Substitutions in a minibinder against the UPF0102 protein MNODULE_17440

The target was the bacterial UPF0102 protein MNODULE_17440.

Target sequence: MSRRSPVTGAEGEKIAAEFLRKRGYRILERNFRNVLGEIDIIALDGKILVFVEVKARSGDRFGAPQFAVDARKQAKMSRVALAYLSRKKIAPSECRFDVVGIIRRPNGATSIEHLKDAFEGQETGRGC

Starting binder sequence: MTAEEEAFAIMRRLAPALIKGDRKGANEIIKELEKRIKKVKSPSLRRFFRFLLKQVKKIKKSQ

Predicted structure:
Amino acid sequence: MSRRSPVTGAEGEKIAAEFLRKRGYRILERNFRNVLGEIDIIALDGKILVFVEVKARSGDRFGAPQFAVDARKQAKMSRVALAYLSRKKIAPSECRFDVVGIIRRPNGATSIEHLKDAFEGQETGRGC
Amino acid sequence: MTAEEEAFAIMRRLAPALIKGDRKGANEIIKELEKRIKKVKSPSLRRFFRFLLKQVKKIKKSQ
Repeated sequence: MSRRSPVTGAEGEKIAAEFLRKRGYRILERNFRNVLGEIDIIALDGKILVFVEVKARSGDRFGAPQFAVDARKQAKMSRVALAYLSRKKIAPSECRFDVVGIIRRPNGATSIEHLKDAFEGQETGRGC
Repeated sequence: MTAEEEAFAIMRRLAPALIKGDRKGANEIIKELEKRIKKVKSPSLRRFFRFLLKQVKKIKKSQ
């Protein structure tokens, strides 16, 4: 029987938050928004402040390319992250952007792929 | 002024400049961050300043 219910944004965020909690992250914010945009999850990985984009897909495909974040989205997330840091008066030792990819497979199973420091590999050689 | 207080001062200037689209203010902050990265003794603050610098450059490049 076809699975017709894709992972919703709210469902995906809940799955990602629980996944991160099980890995020892402390969730600070969910669905953080301001006039500059939004970040799905803000969390602590020990002393590292992590800004998380959650992406949900259906199918059997895995890997970083389907969860890539383009340069304009990266800049938007950067603006929101900087505003968060300024408003909360936070100067952490390290900050990072991650992607949590959620895949609803045809058999109804859910797979999770966590791409740490996901923005660092996407800008090289992609000027055009 | 402590290094942490300096970081907060930079961050207070940074958010309004980015909200207003103030490219001149952003350029001034980039120059200041580059200078502070060379001078700061704390490795953790240096990493944080590098993170800030990277984000401002990404934002500026996207405009």

All structures and outcomes described here were predicted by computer, and none was measured.

The first design made the substitution A15V in helix 1 of the binder, where alanine had no steady contact with the target. It underperformed in silico, and the starting sequence remained the current lead. The valine packed against target L82 and A83, but the binder shifted, and its F8 exchanged target K89 and I90 for L85 and P92. The branched side chain may have fitted only by displacing the helix.

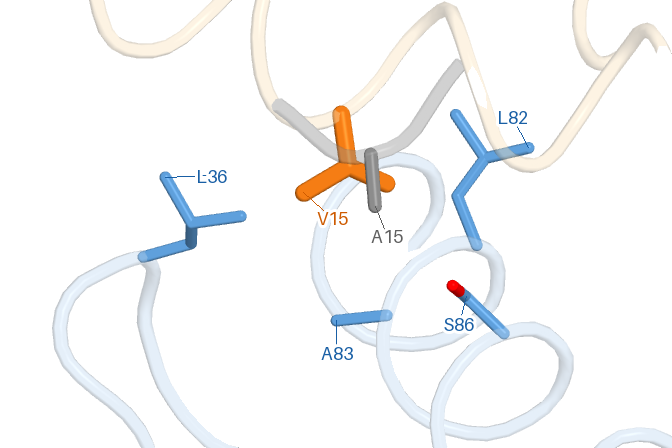
A15V is shown with the old side chain in gray, the new one in orange, and target L36, L82, A83 and S86 in blue. Dashes in these pictures mark polar contacts in a single prediction; some don't hold up in repeat predictions, and the text doesn't count them.

In helix 3, K58D replaced a lysine that hydrogen-bonded to target Q74. This design was predicted to bind much worse, and it could not be placed reliably on the target. Aspartate was probably too short to reach Q74, and it may have been repelled by target E120, the salt-bridge partner of nearby binder K54.

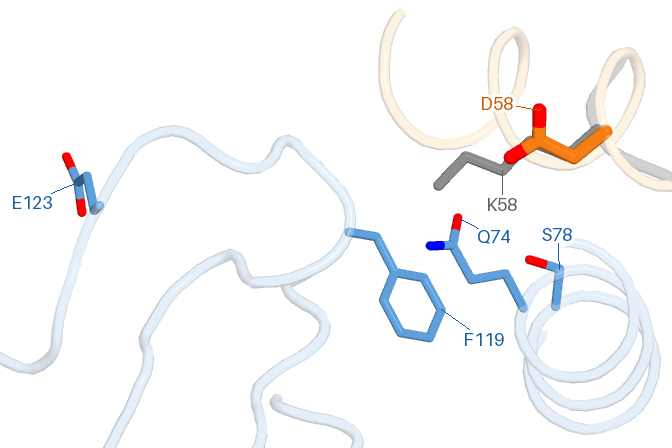
K58D is shown with target Q74, S78, F119 and E123.

The next design combined F8I, M11N and K61A. In helix 1, F8 had rested against target K89, I90 and A91, and M11 against target L85 and S86, while K61 in helix 3 had no steady partner. The modelled interface improved greatly, and all three substitutions passed into the current lead.

Binder I8 kept the packing with target K89 and I90, N11 hydrogen-bonded to the backbone of target L82, and A61 still had no partner. Elsewhere, binder R47 gained a hydrogen bond to the backbone of target S93 and binder F51 reached target L85, although binder F48 lost target C95. Hydrogen bonds are directional and may have seated the helices more precisely, but no single substitution could be given the credit.

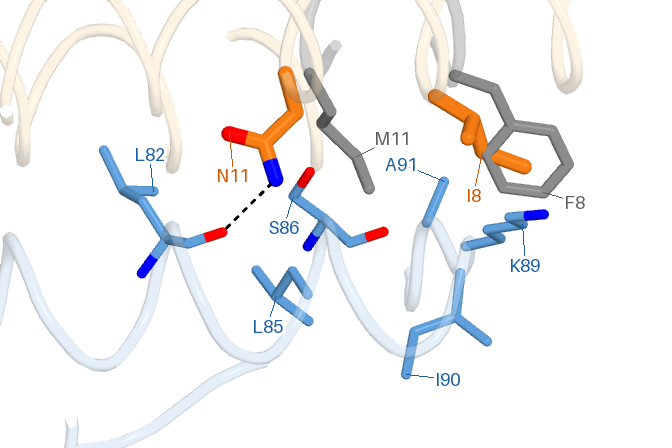
F8I and M11N are shown with target L82, L85, S86, K89, I90 and A91.

F51D changed the helix 3 phenylalanine that lay against target L85, C95 and F97. The substitution was predicted to weaken binding sharply, and no dependable bound arrangement emerged. The likely cost was twofold: the hydrophobic patch lost its aromatic cover, and a carboxylate would have had to shed water to sit there.

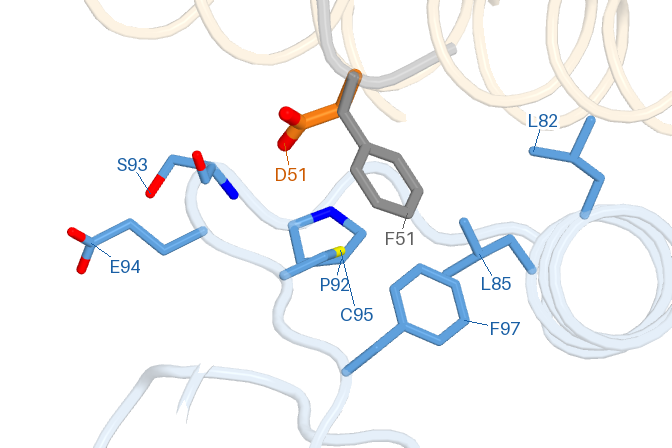
F51D is overlaid on the current lead's pose, near target L85, C95 and F97.

E4D, I8M and F48R came together. In helix 1, E4 had only grazed target A91 and I8 had contacted target K89 and I90; in helix 3, F48 had nestled against target L85, A91 and P92. The design underperformed badly in silico, with a position too uncertain for contacts to be read. A charged arginine in a nonpolar site was a plausible cause, though the other substitutions could have contributed.

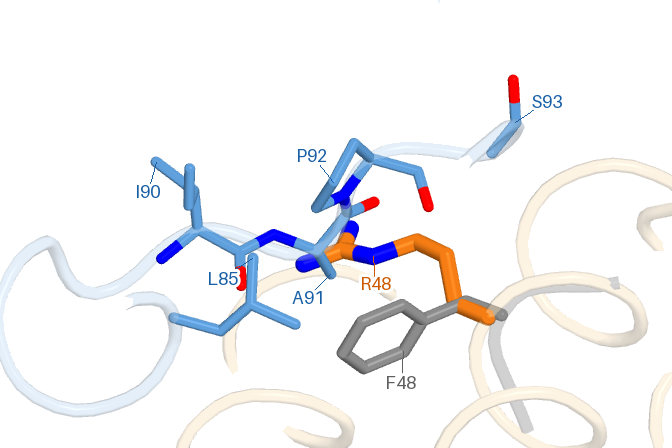
F48R is overlaid on the current lead's pose, near target L85, A91 and P92.

Another design carried R13K and L14F in helix 1 and L52Q in helix 3. Binder R13 had no steady contact, whereas L14 leaned on target L82 and binder L52 just brushed it. The modelled interface deteriorated markedly. Neither K13 nor F14 engaged the target, Q52 kept the faint touch, and binder N11 gained packing against target S86. Losing the fit of L14 may have mattered, as may a polar glutamine disturbing the binder's own packing, but these effects were not separated.

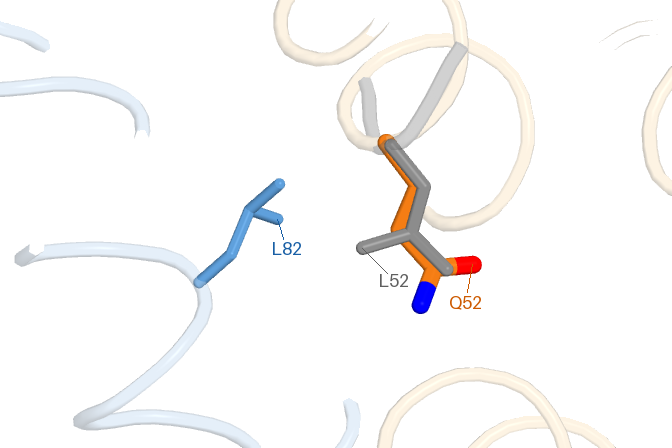
L52Q is shown with target L82.

S44L, F48L and F51L altered one face of helix 3. S44 had touched target S93, while the two phenylalanines together covered target L85, A91, P92, C95 and F97. The combination was expected to hurt severely, and the model found no convincing placement. Leucine is hydrophobic but lacks the broad, flat surface of phenylalanine, so shape may have mattered here; crowding at position 44 was another possibility.

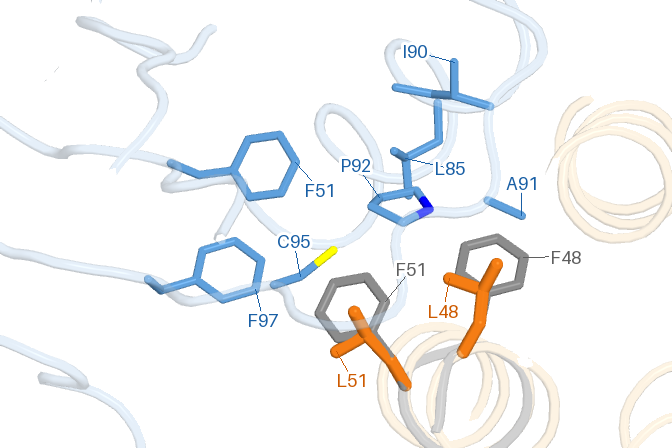
Binder F51L and F48L are overlaid on the current lead's pose, near target L85, A91, P92, C95 and F97.

I19V in helix 1 was tried with V56I and I59K in helix 3. I19 had contacted target L36, V56 had no steady partner, and I59 had lain across target A75, S78 and R79. The design was predicted to bind far worse. Binder V19 met target V35 and L36, and I56 reached target R79 and L82, but K59 made no lasting contact. The binder also moved, losing the packing of its I8 and S44 while forming hydrogen bonds to the target backbone elsewhere. Repulsion between the new lysine and target R79 may have contributed, and the added contacts evidently did not compensate.

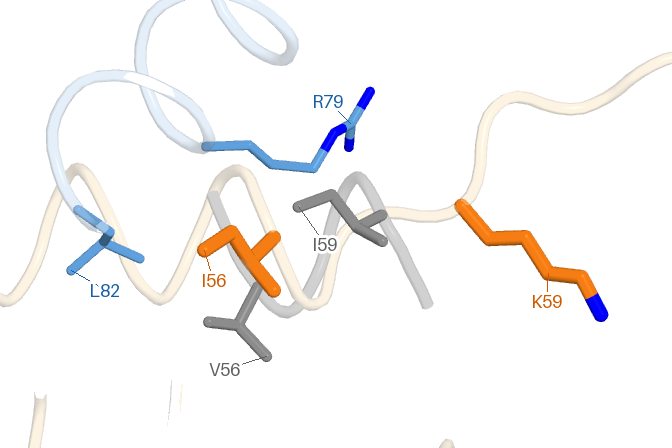
I59K and V56I are shown with target R79 and L82, with the earlier binder overlaid on the new pose.

Q55V replaced a helix 3 glutamine that hydrogen-bonded to target S78 and packed against S78, L82 and F97. The modelled interface deteriorated. Valine retained those packing partners, and binder K58 gained contact with target F119, but the hydrogen bond disappeared. This suggested that the polar tip of glutamine supplied something that packing alone could not.

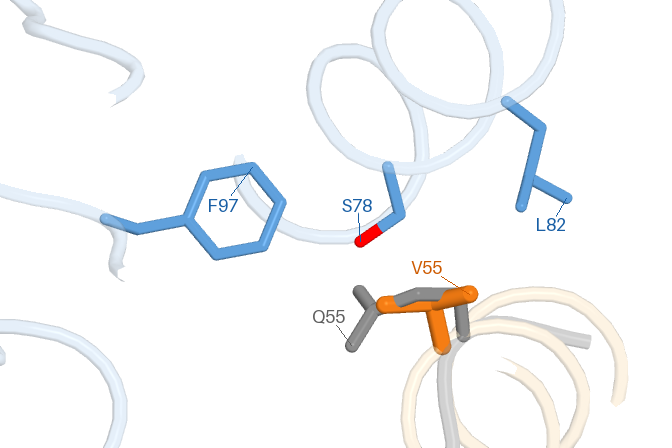
Q55V is shown with target S78, L82 and F97.

K58D was then made in the current lead, whose K58 still hydrogen-bonded to target Q74. It was predicted to weaken binding greatly. This time the contacts could be read: D58 had no steady partner, binder R47 lost its bond to target S93, and binder F51 left target L85 and C95 for L82. Removing the lysine's reach and charge seemed to unsettle contacts several turns along the helix.

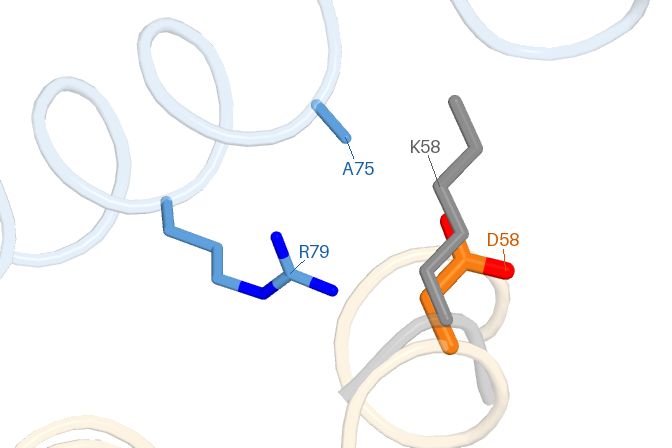
K58D is shown with target A75 and R79, with the earlier binder overlaid on the new pose.

I8Y, K58E and I59V changed both ends of the interface. Binder I8 had sat against target K89 and I90, K58 had bonded to target Q74, and I59 had covered target A75, S78 and R79. In silico, the design underperformed by a wide margin and yielded no trustworthy pose. An acid at position 58 was a reasonable suspect given K58D, but the larger tyrosine and smaller valine could not be cleared.

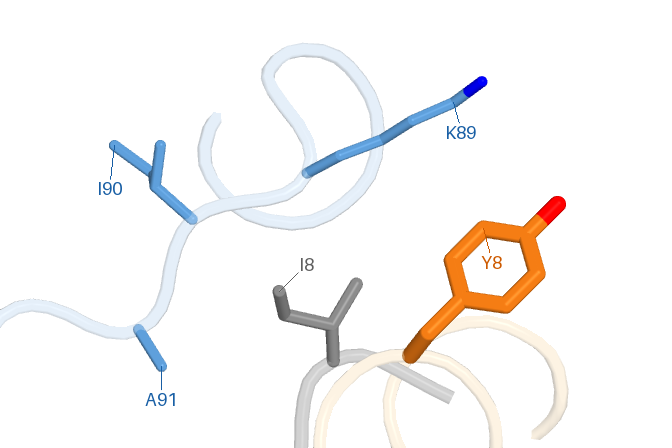
I8Y is overlaid on the current lead's pose, near target K89, I90 and A91.

I8W, made alone, replaced the same isoleucine beside target loop residues K89 and I90. It was expected to hurt substantially, and the binder's location became uncertain. Since phenylalanine had been accommodated here in the starting design, the likely problem was the greater bulk of tryptophan rather than aromatic character itself.

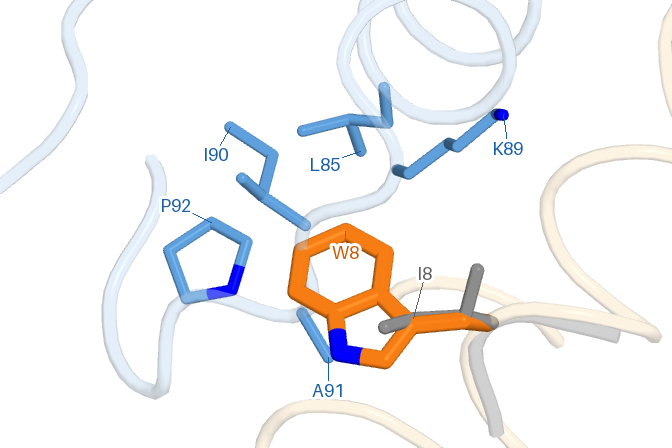
I8W is overlaid on the current lead's pose, near target L85, K89, I90, A91 and P92.

Q55F revisited the glutamine that bonded to target S78 and lay against L82 and F97. The resulting design was predicted to bind much worse. The ring kept the packing and added target A81, but it could not hydrogen-bond to S78, and binder R47 lost its bond to target S93. Together with Q55V, this pointed to a need for a polar group at position 55, with extra bulk perhaps adding to the penalty.

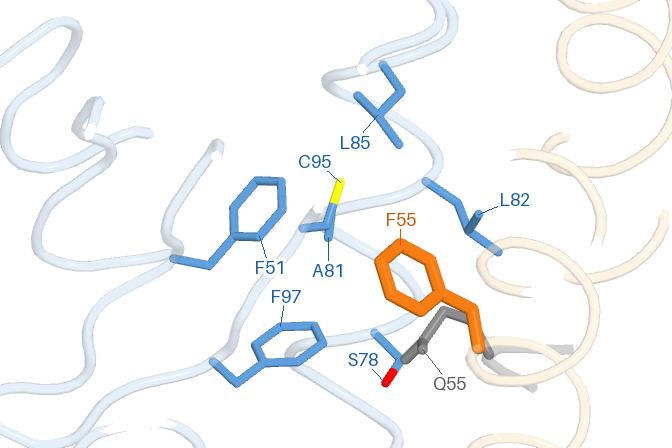
Q55F is shown with target S78, A81, L82 and F97.

L14Y in helix 1 accompanied K54N and K58M in helix 3. L14 had touched target L82, K54 had formed a salt bridge with target E120, and K58 had bonded to target Q74. The modelled interface deteriorated considerably. Binder Y14 made no steady contact, N54 hydrogen-bonded to the backbone of target G125, and M58 packed against target Q74 and A75. These neutral contacts were probably poor replacements for those of the lysines, although the lost leucine packing may also have counted.

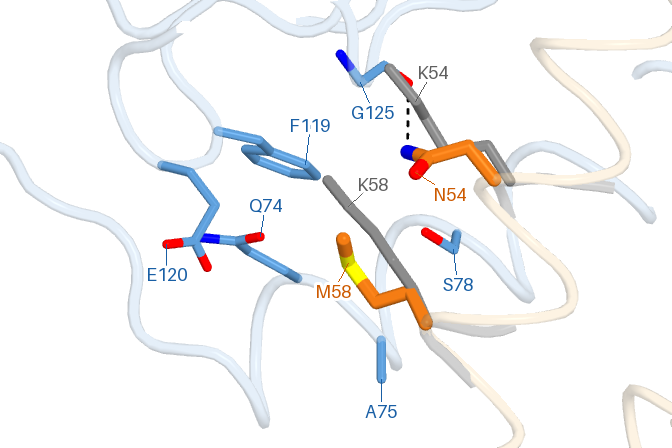
K58M and K54N are shown with target Q74, A75, E120 and G125.

L18M changed a helix 1 leucine that only skimmed target R79 and L82. The design outperformed the current lead in silico and took its place. Methionine touched the same residues just as lightly, while binder A15 gained contact with target L82 and binder F48 lost target L85. A flexible, unbranched side chain may have let the helix settle, but the contacts did not clearly explain the gain.

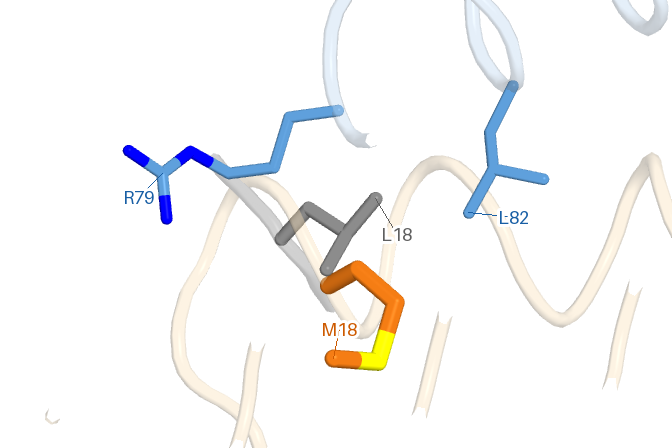
L18M is shown with target R79 and L82.

R36K in helix 2 was combined with K54M and K58D in helix 3. R36 had no steady target contact; both lysines now formed salt bridges with target E120, and K58 also bonded to target Q74. The substitutions were predicted to weaken binding severely. K36 and D58 had no steady partners, M54 lay against target T124, G125 and R126, and the binder shifted. Loss of the positive charges facing target E120 was the likeliest reason, consistent with the earlier designs containing K58D.

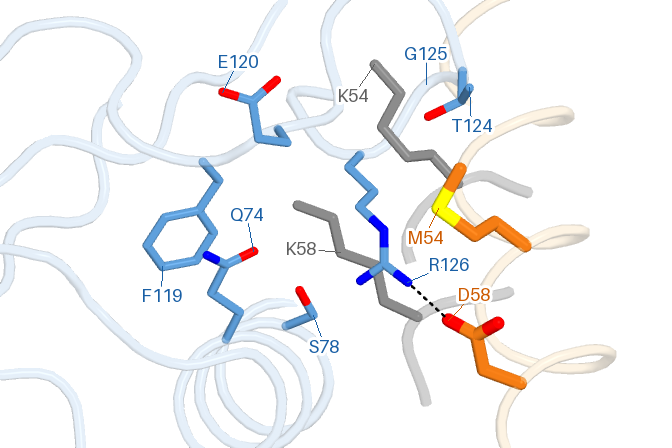
K54M and K58D are shown with target Q74, E120, T124, G125 and R126.

The best design overall carried F8I, M11N, L18M and K61A. It was predicted to bind far better than the starting sequence, and its interface was modelled with confidence.

Final binder sequence: MTAEEEAIAINRRLAPAMIKGDRKGANEIIKELEKRIKKVKSPSLRRFFRFLLKQVKKIKASQ

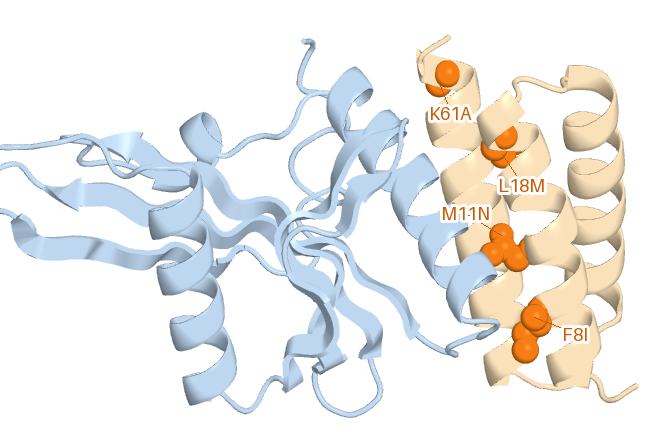
The final complex is shown with the target in pale blue, the binder in pale orange, and side chains that differ from the start as orange spheres.

The predictions favored a binder whose helix 3 matched the changing chemistry along the target. That meant phenylalanine at position 48 against target A91 and P92, and another at 51 against target L85, C95 and F97. Further along, they favored glutamine at 55 to combine packing with a hydrogen bond to target S78, lysines at 54 and 58 for target E120 and Q74, and isoleucine at 59 against target S78 and R79. The evidence was firmest for positions 51, 55 and 58, each of which was changed alone.

On helix 1, the favored pattern was a moderately sized hydrophobic residue at 8 beside target K89 and I90, asparagine at 11 bonding to the backbone of target L82, a small alanine at 15 and methionine at 18, though the gain involving 8 and 11 came only in combination. The predictions argued against charges on the nonpolar patch, an acid at 58, loss of the polar group at 55, tryptophan at 8 and added bulk at 15, and they often rewarded keeping well-matched contacts over adding new ones.